# Side-chain swaps in a minibinder for an actinomycete methyltransferase

The target is a methyltransferase family protein from Actinomycetes.

Target sequence: MSTSDSSHAPEQQRPVGNERPGHGLHDWEERYAGEQLWSGKPNVALVAEVSDLTPGRALDIGCGEGGDAVWLARRGWRVTAIDVATNALARARAAGDAAGVDVDWVASGLVELADRDACFDLVTLFYPALMRTAGGEVEKALLDAVAPGGTLLVVHHANVDREVALSHGFDPDDYVGHDEVVAALGGGWVIERDEQRERDVTEGAGAHHHADLVVRARRLPHTSGSR

Starting binder sequence: MSKRDLSKFSEEELRAGIAAIRMYLAGLYPGNRFSDAKRLIIGLALGDYEPEDIEDIDPDEFFDEIEDEEDLEELEDIRDDIIEYLER

Co-folded model of the target and the binder:
Amino acid sequence: MSTSDSSHAPEQQRPVGNERPGHGLHDWEERYAGEQLWSGKPNVALVAEVSDLTPGRALDIGCGEGGDAVWLARRGWRVTAIDVATNALARARAAGDAAGVDVDWVASGLVELADRDACFDLVTLFYPALMRTAGGEVEKALLDAVAPGGTLLVVHHANVDREVALSHGFDPDDYVGHDEVVAALGGGWVIERDEQRERDVTEGAGAHHHADLVVRARRLPHTSGSR
Amino acid sequence: MSKRDLSKFSEEELRAGIAAIRMYLAGLYPGNRFSDAKRLIIGLALGDYEPEDIEDIDPDEFFDEIEDEEDLEELEDIRDDIIEYLER
Repeated sequence: MSTSDSSHAPEQQRPVGNERPGHGLHDWEERYAGEQLWSGKPNVALVAEVSDLTPGRALDIGCGEGGDAVWLARRGWRVTAIDVATNALARARAAGDAAGVDVDWVASGLVELADRDACFDLVTLFYPALMRTAGGEVEKALLDAVAPGGTLLVVHHANVDREVALSHGFDPDDYVGHDEVVAALGGGWVIERDEQRERDVTEGAGAHHHADLVVRARRLPHTSGSR
Repeated sequence: MSKRDLSKFSEEELRAGIAAIRMYLAGLYPGNRFSDAKRLIIGLALGDYEPEDIEDIDPDEFFDEIEDEEDLEELEDIRDDIIEYLER
């Protein structure tokens, strides 16, 4: 809500670049009063990489509150969306209902997903925090979820400084990263994209500049099955 | 001397909050699977708001606006409060 006439519109009186409203998180009241931000937007790389694909079955790993899954469903994909967080899935189900789409929301982790025979034409994994295992079970589960002829899309943040991460108690080497995914792709796959991509998003409250590591790979069709 | 009421959260929720803050401070956006942790952090940061006033905040937009040192220090303060609570 606009609480002061001096904030009576984003009409720019300021000469160069707005100062950020308030300071620190305790000043969020000033930042968010009187303006509603849109929620449920899909990841930018999803839209960029998937819009030219023919819809089929899709698996959204770590779906959260459903922004990607709802977007996919609106475009004709038959979506299975998994997350371990039941509160997030409840919000995602409400978002899907409000959008008028059907999504199979499943409370599960990737490795624990019981139906290994349910292969998908598209498998997406954005900014994952999947712990590495000694046998590479996460990478195997990820690749096995992709049907022959299907597409894998995995996006990580680029330019992670490990020494900085360690100083905050987080070791990126504990997780399945971009290099581990690429290394797991072998014969039977075509890497269609493996690149760093700048994200210059002008949406909502402001523009942010970030970089992503985008991997899109296609699983080659079997020659009449796996003999 | 913790100023936040953490007793309403499970240990699992609090540890996910710590993890999400650590990832963010390390330059990693916590992905969609951390949406509950992000909302926990938002609730702790905006504890003066009624829950219904912050319910429609997009967690990703909230964290996209964290850019200056004072914002980061507040995230560290939240993390440290949670750690202290769990170590009691």

All structures here are computed rather than measured, so every effect on binding should be read as a prediction.

## Design 1: L28H, Y49N, D58V and E65D

Here is what L28H, Y49N, D58V and E65D together do to this binder: they sharply lower its predicted affinity. In the starting design, the first incumbent, binder L28 lies against target H157, V160 and F170. Binder Y49 and E65 both rest on target W28, and binder D58 touches target S39.

The variant has no reliable pose, so its contacts are unknown. A more polar residue at 28 and a lost ring at 49 could both weaken nonpolar packing, but neither is tested alone.

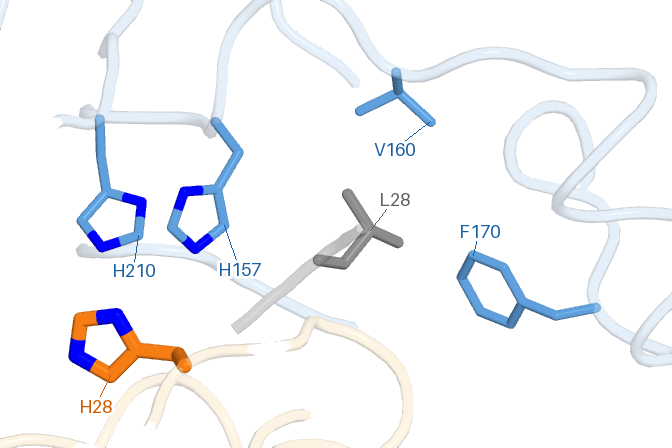
L28H, with the variant laid onto the earlier pose, showing the old side chain in gray, the new one in orange and target H157, V160, F170 and H210 in blue. Each close-up shows one of several predicted models, with close polar atoms joined by dashes; the text counts only contacts that most of the models share.

## Design 2: R39Q

It would seem that R39Q leaves predicted affinity for the target lower. Binder R39, in helix 2, forms a salt bridge with target E65 while lying close to the like-charged target R91. Glutamine removes both the attraction and the repulsion, and the variant cannot be placed with confidence. The salt bridge probably outweighs the cost of the neighboring positive charge.

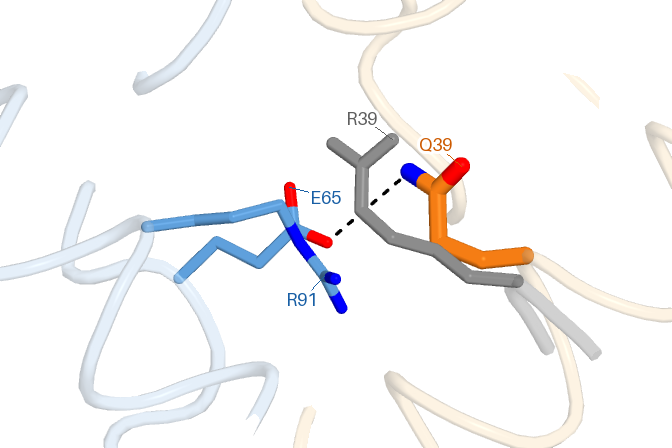
R39Q beside target E65 and R91.

## Design 3: R22T, F34W, E55N and I57V

The variant with R22T, F34W, E55N and I57V is predicted to bind less avidly than the incumbent. In helix 1, binder T22 still touches target H168 but lacks the arginine's hydrogen bond to that backbone and its contact with target G169. Binder N55 trades a salt bridge with target R91 for a hydrogen bond. Binder W34 stays on target A129, and binder V57 adds target W28 to its contact with Y32.

The pose shifts and new salt bridges form elsewhere. The weakened polar links at 22 and 55 may explain the loss, though the swaps cannot be separated.

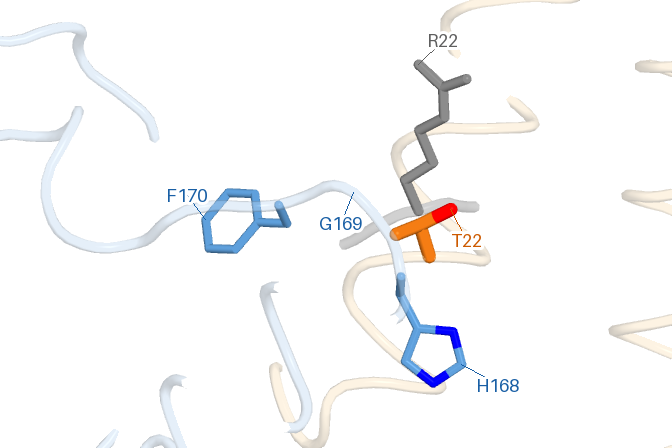
R22T beside target H168, G169 and F170.

## Design 4: E67D

In summary, E67D is predicted to be a neutral change. The binder's loop residue E67 only grazes target R20, and the shorter aspartate, in a shifted pose, only grazes target G204 and A205. Binder N32 and D71 lose their packing on target C63 and G24, respectively, at no evident cost. Side-chain length seems to matter little at this peripheral position.

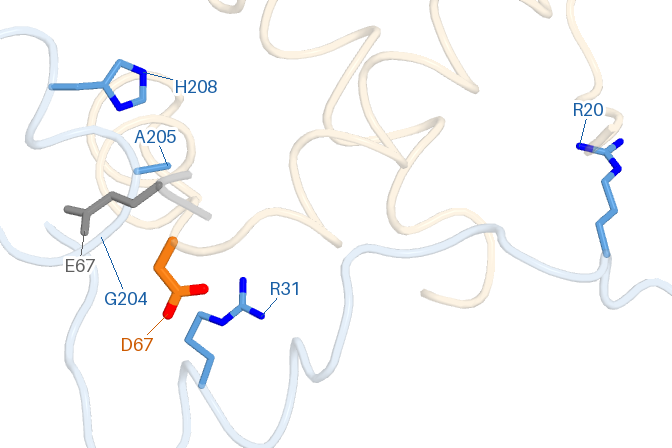
E67D with target R20, R31, G204, A205 and H208.

## Design 5: E67A

Assessed for binding to the target, the E67A variant is expected to hold about as strongly as the incumbent. Binder A67 makes a backbone-to-backbone hydrogen bond with target A207, which requires no particular side chain. The pose moves, and binder L46 leaves target W28. Since both shortening and removing the acid are tolerated, its charge appears dispensable.

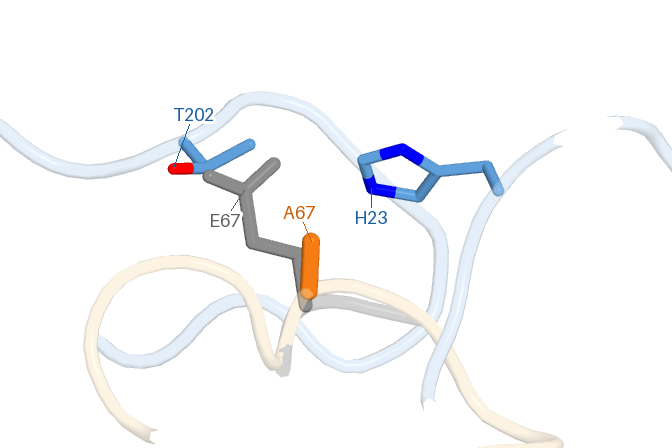
E67A, with the old binder laid onto the new pose, near target H23 and T202.

## Design 6: D36S

D36S in the binder strengthens predicted binding to the target. In helix 2, D36 packs against target N87 and A88 and hydrogen-bonds to the A88 backbone, but it holds a negative charge near target E65. The small, neutral serine hydrogen-bonds to target N87 instead.

As the pose adjusts, binder R33 gains a backbone hydrogen bond with target G62 and binder S35 settles on target G64, while binder N32 leaves target C63. Relief of charge repulsion plausibly lets this segment sit better against the target's glycine-rich loop. D36S is carried forward in the new incumbent.

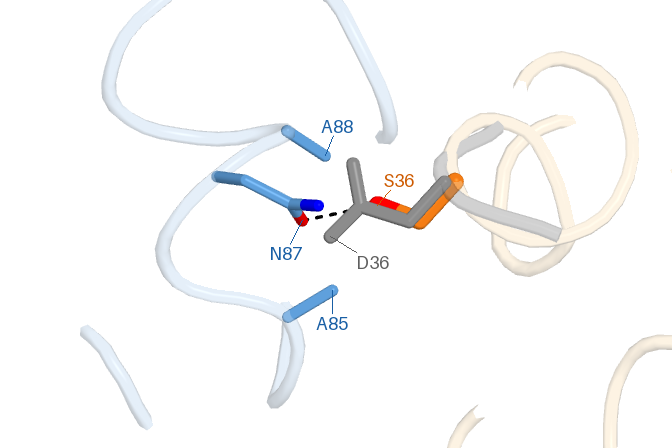
D36S beside target A85, N87 and A88.

## Design 7: R39E

Here is what R39E does to this binder: it lowers modeled affinity by a wide margin. No trustworthy pose emerges. Glutamate might complement target R91, but it replaces the salt bridge to target E65 with a likely repulsion. Removing the positive charge hurts in design 2 and reversing it hurts greatly here, which suggests that target E65 sets the preference at this position.

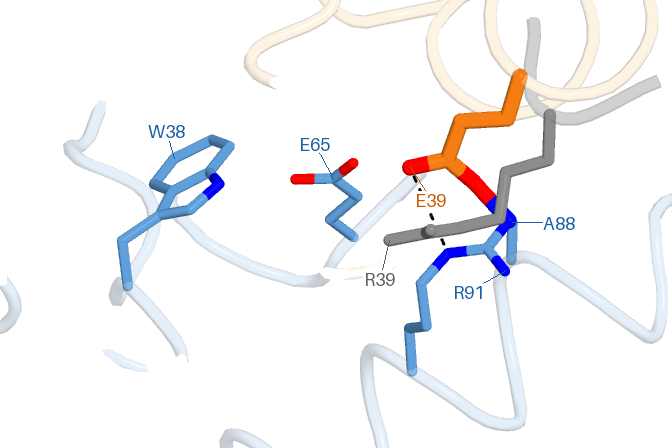
R39E with target W38, E65, A88 and R91.

## Design 8: Y29H, A45M, P59M and F63Y

It would seem that Y29H, A45M, P59M and F63Y leave computed affinity lower. Binder H29 keeps the backbone hydrogen bond to target H157 and, in a shifted pose, packs against target Y127 and H157 rather than R199. Binder M45 loses the alanine's contact with target L25. Neither M59 nor Y63 of the binder engages the target steadily, and the original residues there do little or nothing. The lost contact at 45 is one possible cause among several.

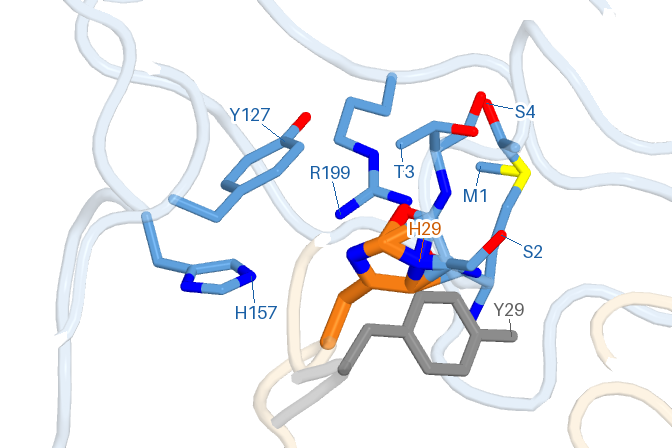
Y29H with target Y127, H157 and R199 and the target's N-terminal residues.

## Design 9: Y29S, R33A, L46Y and E61F

The variant with Y29S, R33A, L46Y and E61F is predicted to bind far more avidly than the incumbent. Two loop side chains shrink while keeping their backbone hydrogen bonds: binder S29 to target H157, and binder A33 to target G62. The serine gives up packing on target R199, and the alanine adds contact with target A129.

The other two swaps introduce rings. Binder Y46 takes over the leucine's contact with target W28, and F61 in helix 3 packs against target Y32, which the glutamate scarcely reaches. In the shifted pose, binder M23 meets target P128, and binder F34 moves from target A129 to Y175.

Less bulk in the loop and more aromatic packing may together improve the fit, but the credit belongs to the set. All four swaps join D36S in the new incumbent.

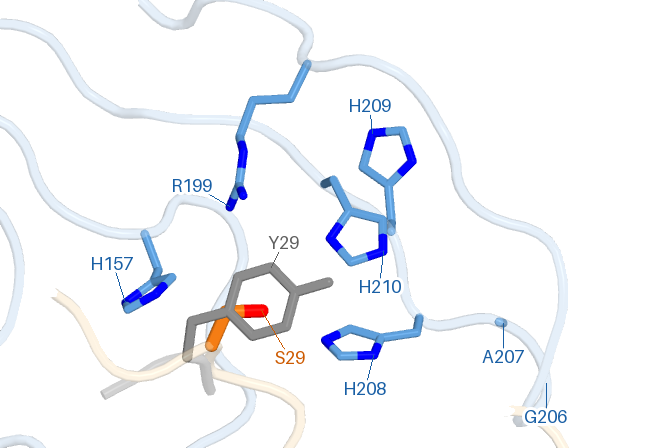
Y29S with target H157, R199 and the stretch from G206 to H210.

## Design 10: P51Y

In summary, P51Y is a predicted setback. The binder's loop proline has no lasting target contact, whereas the tyrosine reaches target E29. However, the pose shifts: binder M23 leaves target P128, binder A33 leaves target A129, and binder F34 slips from target Y175 back to A129. Proline restricts the backbone, so it may help shape the interface without touching the target.

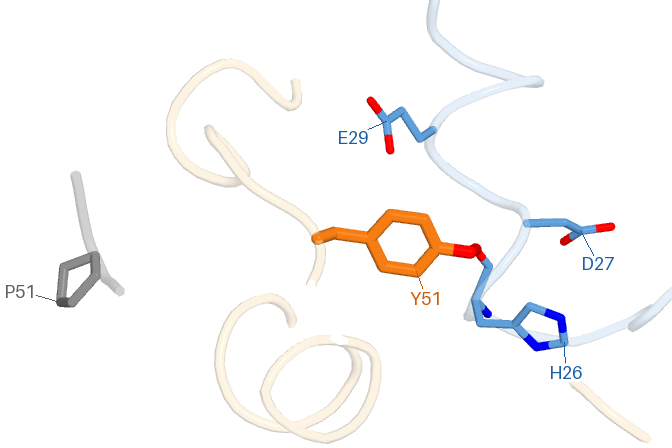
P51Y, with the old binder laid onto the new pose, beside target H26, D27 and E29.

## Design 11: K8T, L28T, D56I and P59Y

Assessed for binding, the variant with K8T, L28T, D56I and P59Y is expected to be much weaker than the incumbent. Binder T28 retains target H157 but loses V160 and F170, as might be expected of a shorter, more polar side chain. Binder I56 gains packing on target G40 and A95, while positions 8 and 59 contribute little before or after.

Helix 1 picks up contacts with target H168 and F170, but the same packing around target P128, A129 and Y175 disappears as in design 10. The swap at 28 is a plausible contributor, though it is not isolated.

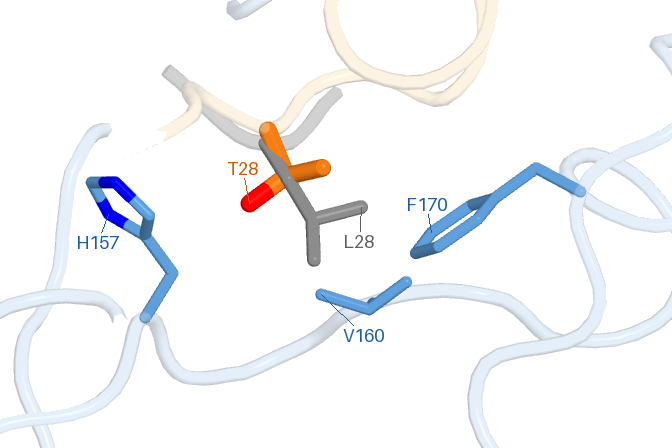
L28T beside target H157, V160 and F170.

## Design 12: A33I, D48F, E55D and E70A

A33I, D48F, E55D and E70A in the binder greatly weaken predicted binding. Binder I33 still touches target G62 and A129 but loses the backbone hydrogen bond to G62, perhaps because a branched side chain holds the backbones apart. Binder F48 and A70 have no stable target partner.

Binder D55 gains a salt bridge with target R91, and binder F61 makes additional contacts, yet the binder loses packing on target G64, P128 and Y175. A favorable-looking charge pair does not rescue this combination.

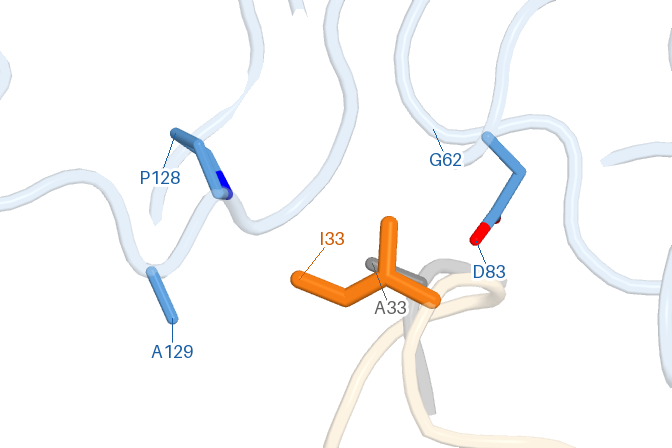
A33I with target G62, D83, P128 and A129.

## Design 13: L28Y

Here is what L28Y does to this binder: it keeps predicted affinity about the same. Tyrosine preserves the leucine's contacts with target H157, V160 and F170 and extends to P172. Elsewhere, the shifted pose trades contacts: binder Y49 moves from target E29 to G24 and L25, while binder A45 and F62 leave target L25. The site evidently accepts a ring without rewarding it, and the incumbent keeps its leucine.

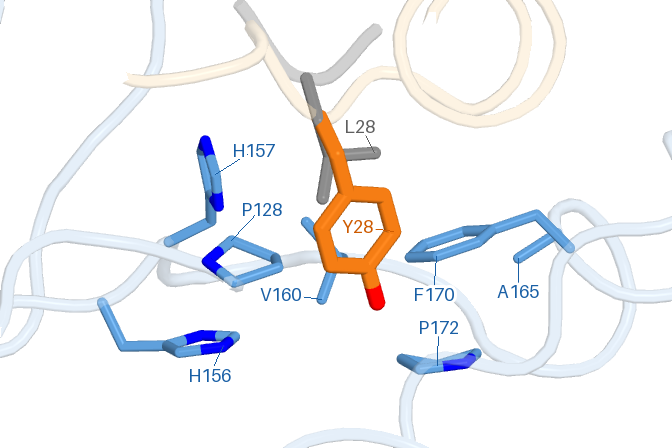
L28Y among target P128, H157, V160, F170 and P172.

## Design 14: R22H

It would seem that R22H leaves modeled affinity roughly where it was. In the incumbent, binder R22 packs only against target G169. Histidine, with a shift in pose, touches target H168, G169 and F170 and hydrogen-bonds to the G169 backbone. The richer contacts do not explain the flat outcome, and the swap is not kept.

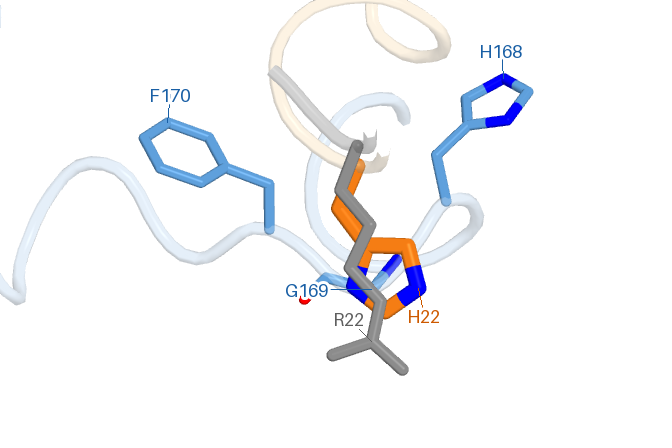
R22H beside target H168, G169 and F170.

## Design 15: A26K, L28F, L44I and E70I

The variant with A26K, L28F, L44I and E70I is expected to bind far less avidly than the incumbent, and its pose is uncertain. In the incumbent, binder A26 sits against target A165, while binder L44 and E70 are at most marginal to the interface. Because tyrosine is tolerated at 28, ring size alone is an unlikely explanation. A long, charged lysine at the small contact made by A26 is a reasonable but unproven suspect.

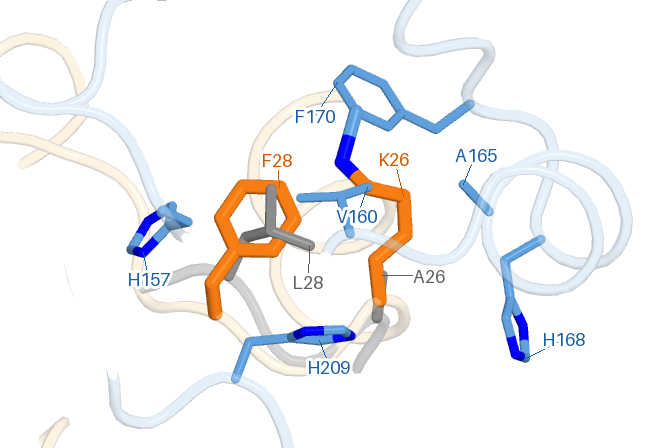
L28F and A26K with target H157, V160, A165, H168 and F170.

## Design 16: Y46N

In summary, Y46N is computed to be a setback. Binder N46 still touches target W28 and also reaches target H26, but a small amide offers tryptophan much less surface than a ring does. The pose shifts, and although binder N32 gains a hydrogen bond to target D68, the packing of binder M23, A33 and F34 is disturbed as in design 10. This single swap supports a role for Y46 in the incumbent, without showing how much of design 9's gain it supplies.

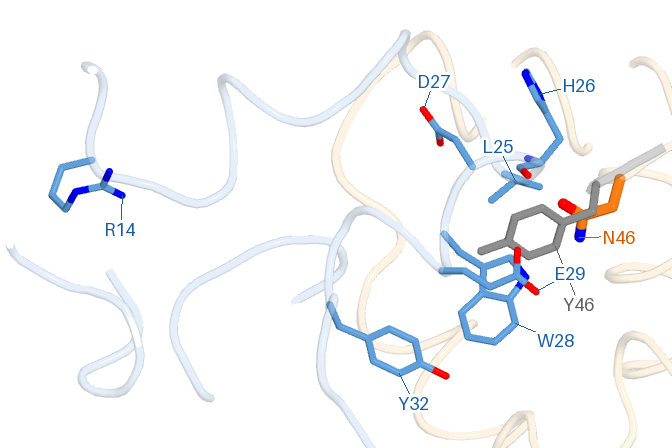
Y46N with target L25, H26, W28, E29 and Y32.

## Design 17: K3Y, K8Y, I41Q and E74K

Assessed for binding, the variant with K3Y, K8Y, I41Q and E74K is predicted to be far weaker than the incumbent, and it yields no dependable pose. Of the original residues, only E74 in helix 4 has a steady target contact, with L25. Reversing its charge could disturb that region, or the polar glutamine at 41 could loosen the binder's own fold. The contacts do not settle the cause.

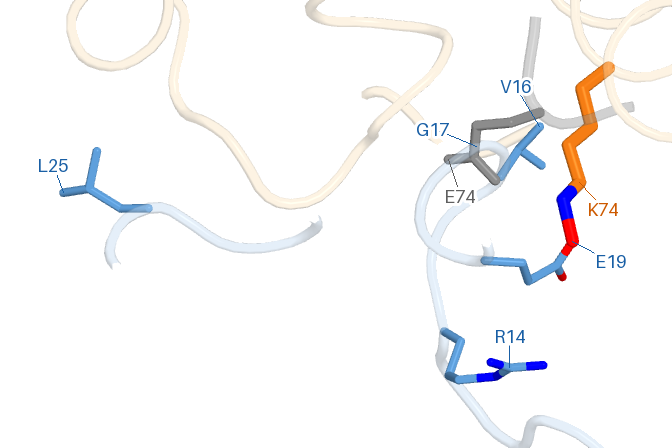
E74K with target R14, V16, G17, E19 and L25.

## The final binder

The best design overall is design 9, which carries Y29S, R33A, D36S, L46Y and E61F. It is predicted to bind far better than the starting binder, and its interface is modeled with confidence.

Final binder sequence: MSKRDLSKFSEEELRAGIAAIRMYLAGLSPGNAFSSAKRLIIGLAYGDYEPEDIEDIDPDFFFDEIEDEEDLEELEDIRDDIIEYLER

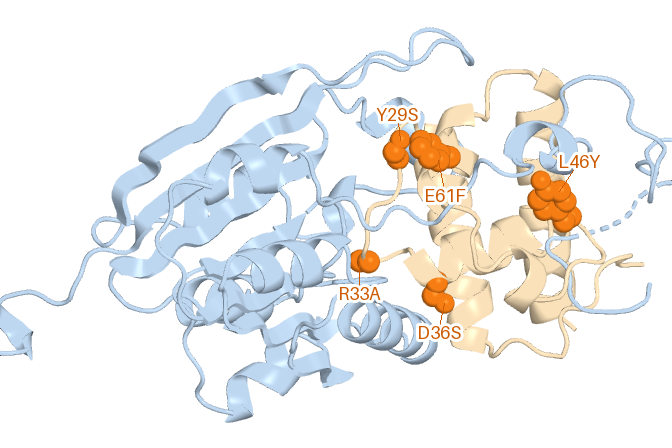
The whole final complex, with the target in pale blue, the binder in pale orange and the side chains that differ from the start as orange spheres.

## What this target wants from a binder

Near target E65, the predictions favor arginine at binder position 39 and a small, neutral hydrogen-bonding residue such as serine at 36. An acid is disfavored at either position, and glutamine is no substitute for the arginine.

Against target H157, V160 and F170, leucine or tyrosine serves at binder position 28. The best model also has small residues at 29 and 33, whose backbones bond to target H157 and G62, and alanine at 26, although the evidence for these comes from combined swaps.

The predictions favor tyrosine over asparagine at binder position 46, against target W28. Phenylalanine at 61 meets target Y32 as part of the most successful set. Target L25 is surrounded by binder A45, F62, I66, D71, E74 and L75, none of them tested alone.

Binder positions 22 and 67 tolerate the single swaps tried, whereas proline at 51 is preferred to tyrosine. Finally, the predictions favor preserving the packing of binder M23 on target P128 and binder F34 on target Y175. Its loss repeatedly accompanies weaker modeled binding, even when new contacts form elsewhere.